# Side-chain changes in a minibinder for an S24-like peptidase

The starting design is a 65-residue minibinder, modelled with a helix and a strand lying against a Peptidase S24-like protein from Eubacteriales. Every structure and binding effect described here, however plausible, is computed rather than measured.

Target sequence: MAKVVKQVKSELIFPIIKEILDTGKSTRITVTGLSMYPFLREHIDSVELSNTSFINIHRGDIVMILRDSNEYVMHRVYRKEIDCFYIVGDAQQWIEGPLRPDQLVAIIIAVWRENKRIECINIWWRLLSSVWLLLLPLRCFIIRTYPKIRKLI

Starting design: SEDEKDFDVDVRVRRLPGARDKNGDPVPDLNVRVRDKKGKGKLSKEDKEQIMRIMRRKIFAKIAQ

The two are predicted to dock like this:
């Protein structure tokens, strides 16, 4: 009997995804990991990835970066400075950085939920993204109560 | 393939109706699963390279379709 199916780790698939993106193509993958809850739900939502540059990213964008530990991470841009930037997972309160521009791998351009496509340039998506960053000090409380509020509605 | 005797790499690529990138190309939806047939648990550098080689081959073959 074969062993339990092992999920592909980000260190293995994402270099190949980067090759695809470097040709100018986009690709969609299913979200793995819980660090972007509630905006991206593991195994439920999918994201479209696109190539990008440091000049073109802004606060509120969701980006993929490569840590020096060879770990690919998908988090939201918190702040951008002249020669570095900072990110934070939507389910986290800790800010990661300074990150170098060469650590930037991709930008999320659309989110798919329940067969509906939401472009990240959509004004409502950008508004909610900005509000979520402003609420950083309250996140653990909001995340703790969100599943309860959904059940009541 | 002899390359795949230790690892079963399942690549599924679906072209999404109504989703096009900036170039007008259909956006492929990638779903990849890897199964360790031997159950070793920890992947050596050689194991990772083998898995990546299989994955790259299958992904690009399916995208070309």
């Amino acid at each position: 009997m074969a062993k339990v199916v092992k999920q592909v780790k980000s260190e293995l698939i994402f270099p190949i995804i980067k090759e695809i993106l470097d040709t100018g193509k986009s690709t969609r993958i299913t979200v793995t990991g819980l660090s972007m809850y509630p905006f991206l739900r593991e195994h439920i939502d999918s994201v479209e990835l696109s190539n990008t540059s440091f000049i073109n990213i802004h606060r509120g964008d969701i980006v993929m970066i490569l840590r020096d530990s060879n770990e690919y991470v998908m988090h939201r841009v918190y702040r951008k400075e002249i020669d570095c930037f900072y990110i934070v997972g939507d389910a986290q309160q800790w800010i990661e950085g300074p990150l170098r521009p060469d650590q930037l791998v991709a930008i999320i351009i659309a989110v798919w939920r329940e067969n509906k496509r939401i472009e990240c340039i959509n004004i409502w998506w950008r508004l909610l993204s900005s509000v979520w960053l402003l609420l950083l000090p309250l996140r653990c409380f909001i995340i703790r109560t969100y599943p309860k509020i959904r059940k009541l509605i | 393939s002899e390359d795949e005797k230790d690892f079963d790499v399942d690549v599924r690529v679906r072209r999404l109706p109504g989703a096009r990138d900036k170039n007008g190309d259909p956006v492929p939806d990638l779903n990849v699963r890897v199964r360790d047939k031997k159950g070793k648990g920890k992947l050596s550098k050689e194991d990772k390279e083998q898995i990546m080689r299989i994955m790259r081959r299958k992904i690009f073959a399916k995208i070309a379709q």

The binder's helix presents Ile51, Met52, Met55, Ile59, Phe60 and Ile63 to a target helix bearing Leu12, Ile13, Ile16 and Ile20. Alongside, binder Lys48 and Arg56 form salt bridges with target Glu11 and Glu19. The binder's second strand makes backbone hydrogen bonds to target Arg28, and the preceding loop reaches target Ser26 and Trp112.

1. Under G39D, the predicted interface becomes neither stronger nor weaker. Binder Gly39, in a loop, only grazes target Lys3, while the aspartate rests against target Met1. A contact at the very tip of the chain probably adds little, and the starting design remains the current lead.

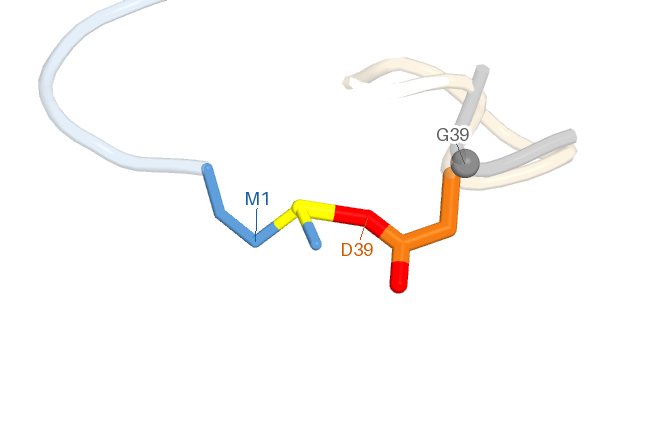
G39D near target Met1, with the old binder laid onto the new pose; close-ups show old side chains in gray, new ones in orange and target residues in blue. Dashes in these pictures mark polar contacts in a single prediction; only those that persist from model to model count as bonds in the text.

2. For D21S+G41E, the computed call is strongly unfavorable. Binder Asp21 hydrogen-bonds to the backbone of target Ser26, whereas Gly41 has no lasting contact. The variant cannot be placed reliably on the target. Serine may be too short for that bond, or glutamate may restrict a loop that needs glycine's flexibility.

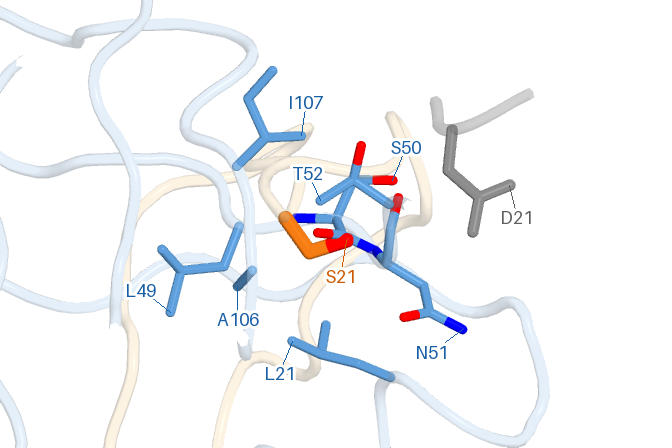
D21S laid onto the earlier design's pose, with target residues including Leu21, Leu49 and Ser50.

3. The predicted outcome of R20V+R35E is a loss of binding. Binder position 20 only brushes target Arg117 before and after, while strand position 35 loses its faint touch on target Val5. Elsewhere, binder Leu16 leaves target Arg28 and Trp112, and binder Pro28 leaves target Thr27. The loop may have shifted, though neither substitution can be singled out.

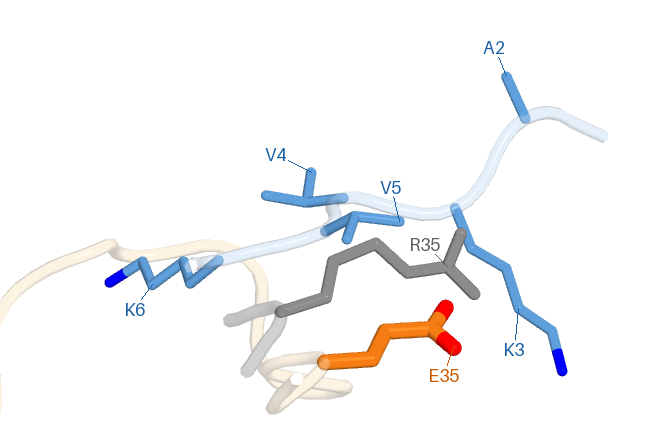
R35E beside target residues Ala2 through Lys6.

4. Under I51Q, modelled binding is far worse. Ile51, on the binder's helix, sits against target Leu12, and with glutamine no dependable pose emerges. A polar amide is probably a poor partner for this greasy surface, where it would shed water without gaining hydrogen bonds.

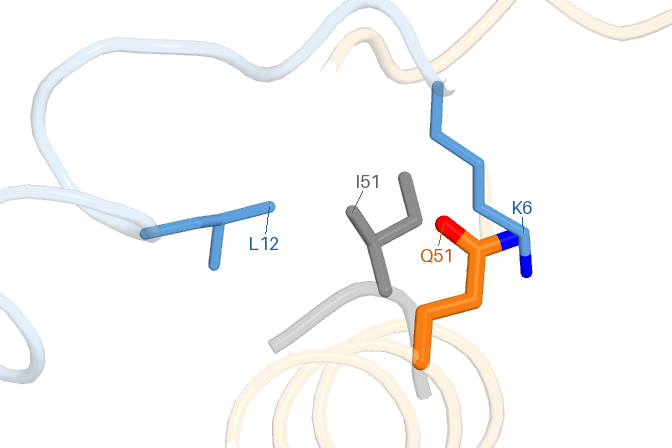
I51Q with target Lys6 and Leu12.

5. V27H is expected to weaken binding sharply. Binder Val27, just before the second strand, nestles against target Ser26, Thr27 and Glu48. Histidine leaves the placement uncertain, suggesting that a larger, more polar ring does not fit there.

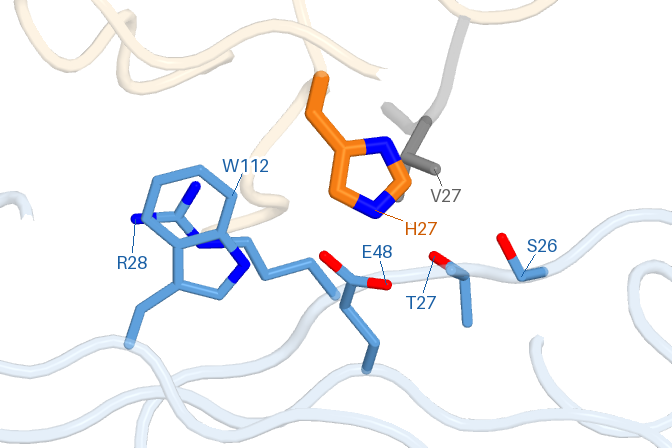
V27H with target Ser26, Thr27, Arg28, Glu48 and Trp112.

6. With D29E+L30I, the modelled interface is about as strong as before. Binder Glu29 keeps the salt bridge to target Arg28, and Ile30 keeps the backbone bond to it, so these conservative swaps preserve the strand's chemistry. Binder Asn31 gains a hydrogen bond to target Thr30, but binder Pro28 and Ile51 lose their packing on target Thr27 and Leu12. Neither substitution is kept.

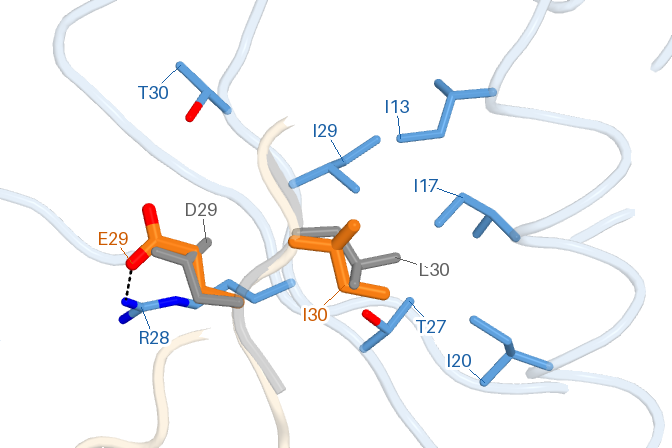
L30I and D29E among target residues including Ile13, Ile17, Arg28 and Ile29.

7. The prediction for A19E+R35H is heavily unfavorable. Binder Ala19 lies against target Trp112, and Arg35 only skims target Val5. The variant has no trustworthy pose. Putting a charge against tryptophan, with target Glu48 nearby, could be costly, but the histidine may also contribute.

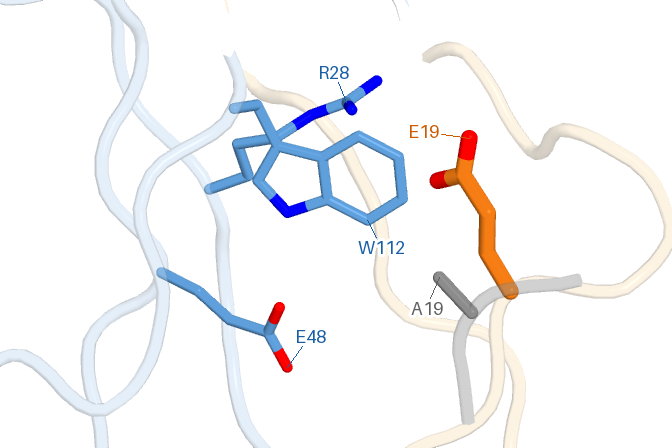
A19E with target Arg28, Glu48 and Trp112.

8. The computed outcome of M55I+F60E is a large loss of binding. On the binder's helix, Met55 spans target Leu12, Ile13 and Ile16, while Phe60 covers target Glu19 and Ile20. No convincing pose remains. Branched isoleucine may lack methionine's reach, and glutamate would put like charges together at Glu19; either could be responsible.

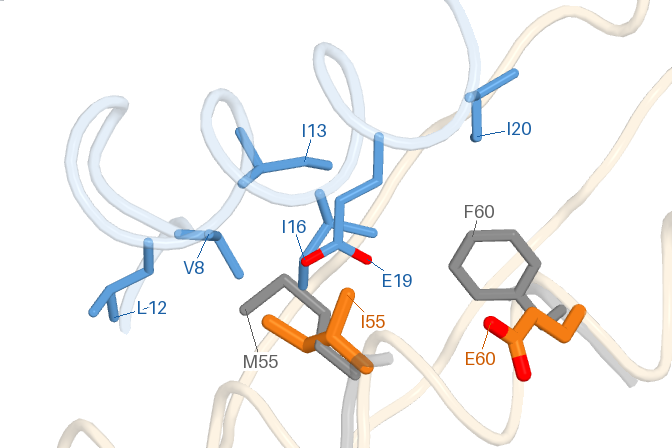
M55I and F60E facing target Val8, Leu12, Ile13, Ile16, Glu19 and Ile20.

9. Under R20L+R56F, predicted binding is much worse. Binder Arg20 hardly meets target Arg117, but Arg56 both lies along target Ile16 and pairs with target Glu19. The variant finds no reliable placement. Phenylalanine cannot form that salt bridge, a plausible cause, although the loop change is not tested separately.

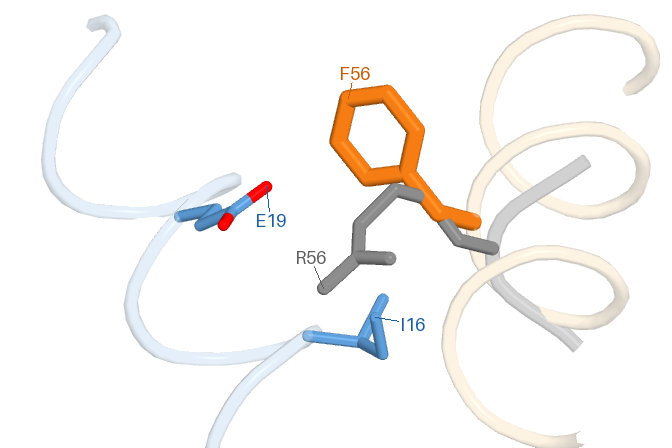
R56F with target Ile16 and Glu19.

10. In the model, V32I+M52L weakens binding. On the binder's strand, Ile32 retains valine's contact with target Ile13 and adds a backbone hydrogen bond to target Lys9. On the helix, Leu52 trades methionine's contacts with target Leu12 and Pro15 for Ile16, and binder Met55 loses target Ile13. Shape seems to matter even when the chemistry stays nonpolar. The starting design is still the current lead.

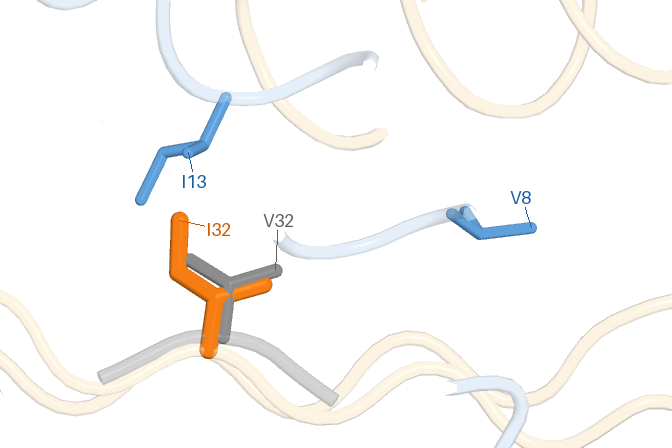
V32I with target Val8 and Ile13.

11. Under R33L, the computed interface is essentially no stronger or weaker. Binder Arg33 has no persistent partner, whereas leucine leans on target Val4. Binder Val34 and Asp36 also gain backbone bonds to target Val5 and Lys3. The contacts do not explain why these additions bring no benefit, and the substitution is set aside.

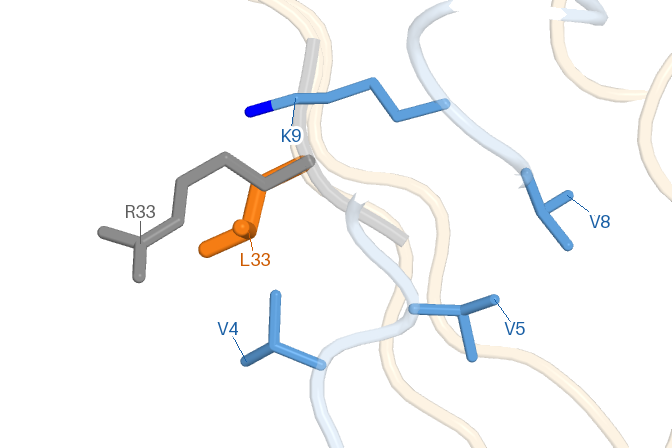
R33L with target Val4, Val5, Val8 and Lys9.

12. For F60W, the predicted call is favorable. Tryptophan keeps phenylalanine's contacts with target Glu19 and Ile20 and extends to target Thr23. The larger ring probably covers more of the end of the target helix without adding charge. This design becomes the current lead.

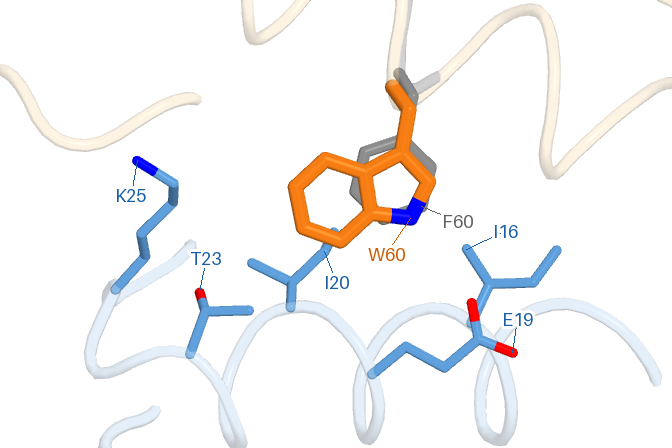
F60W with target Ile16, Glu19, Ile20, Thr23 and Lys25.

13. The expected outcome of V27A is a steep loss of binding. In the current lead, binder Val27 touches target Ser26 and Thr27, but alanine reaches only Ser26. Binder Pro28 also loses Thr27, while binder Arg35 gains a contact with target Val5. Since both histidine and alanine fare badly, this spot appears to need something close to valine's size and shape.

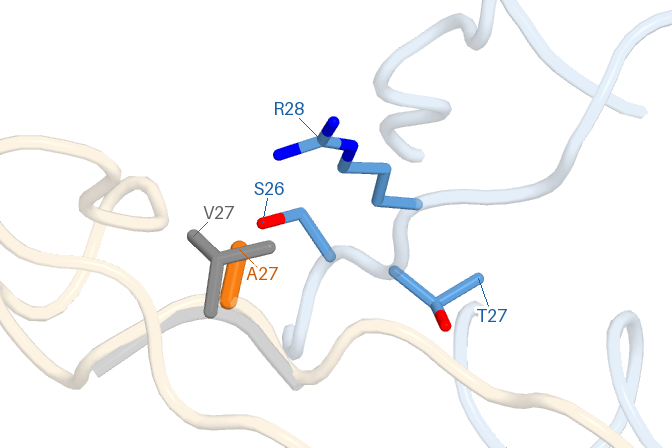
V27A with target Ser26, Thr27 and Arg28.

14. Under R33M+D36P, predicted binding is largely unaffected. Binder position 33 has no stable contact with either side chain, and proline gives up Asp36's packing on target Val5. This end of the binder's strand seems to contribute little, and the current lead stands.

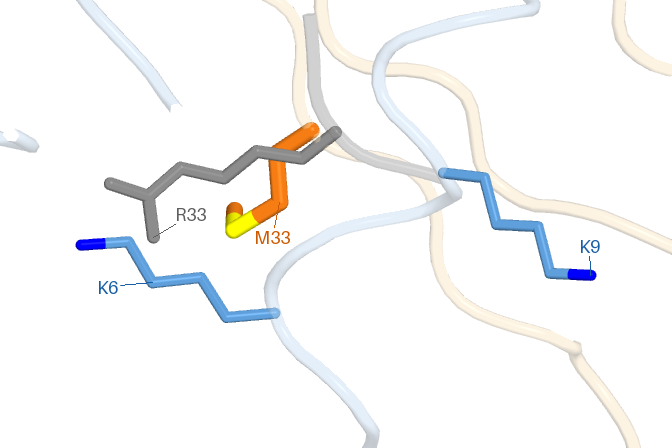
R33M with target Lys6 and Lys9.

15. V27L+I59A is predicted to weaken binding greatly. Binder Val27 fits against target Ser26 and Thr27, and Ile59 against target Ile16; with both replaced, no credible pose is found. Leucine may crowd the first site and alanine may leave a gap at the second, but their effects cannot be separated.

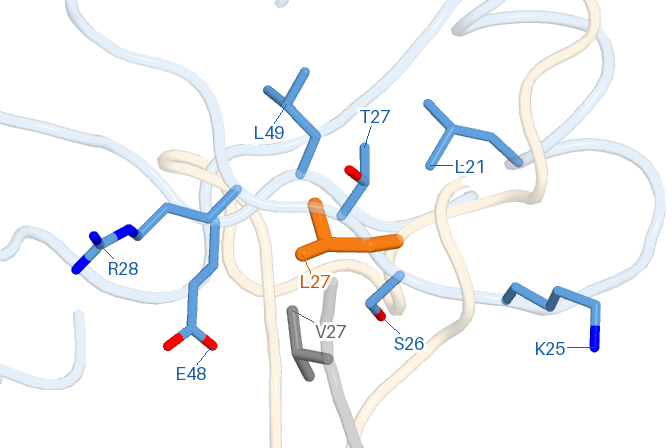
V27L laid onto the earlier design's pose, with target residues including Ser26, Thr27, Arg28 and Glu48.

16. With K22L+P28F, the predicted interface becomes stronger. Binder position 22 moves from target Gly24 to Ile109, a natural partner for leucine. Binder Phe28 exchanges proline's contacts with target Thr27 for packing on Lys25, keeps the backbone bond to Arg28 and adds another to Ser26. Unlike proline, it has a backbone NH to donate, which may extend the strand pairing. Binder Arg20 and Asp21 also gain hydrogen bonds to target Arg117 and Ser26, and binder Leu30 meets target Ile17. The substitutions share the credit, and both are kept.

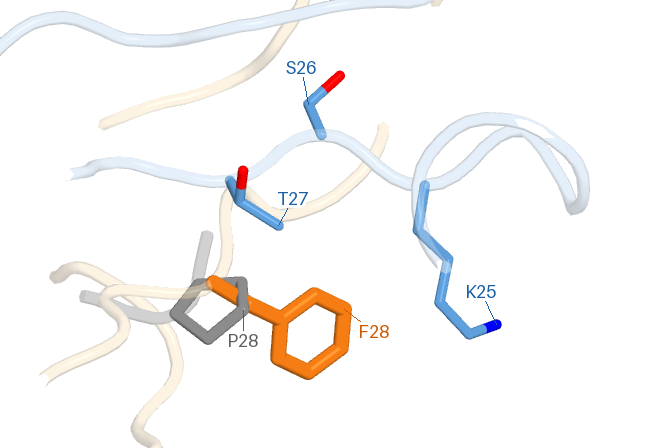
P28F with target Lys25, Ser26 and Thr27.

The best design overall carries K22L+P28F+F60W. It has a confidently modelled interface and is predicted to bind far better than the starting design.

Final design: SEDEKDFDVDVRVRRLPGARDLNGDPVFDLNVRVRDKKGKGKLSKEDKEQIMRIMRRKIWAKIAQ

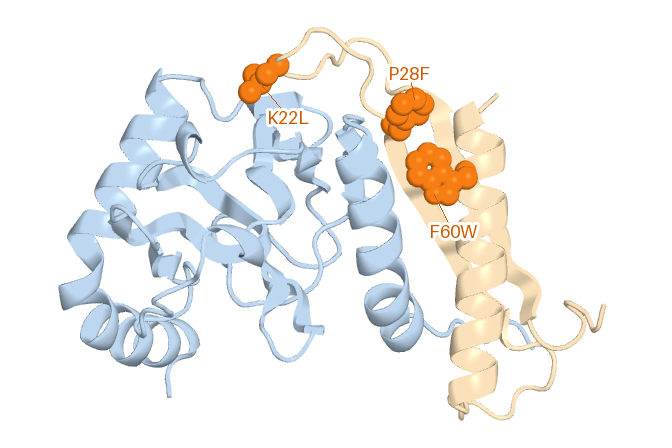
The final complex, with the target in pale blue, the binder in pale orange and side chains that differ from the start as orange spheres.

The predictions favor a binder that covers the target's helix and pairs with its strand. Against target Leu12, Ile13, Ile16 and Ile20, they favor nonpolar side chains at binder positions 51, 52, 55 and 59, with tryptophan at 60 reaching target Thr23. Isoleucine at 51 is the clearest single case, while the evidence for the methionines, Ile59 and the Arg56 salt bridge comes from paired changes.

Along the target's strand, they favor valine at binder position 27, an acidic residue at 29 facing target Arg28, and leucine at 22 together with phenylalanine at 28. Asp21 and Ala19 look worth keeping, though neither is changed alone. Extra contacts near the target's N-terminus offer little predicted gain. The changes to avoid are polar groups on the nonpolar helix face, a different size at position 27 and, more tentatively, losing the positive charge opposite target Glu19.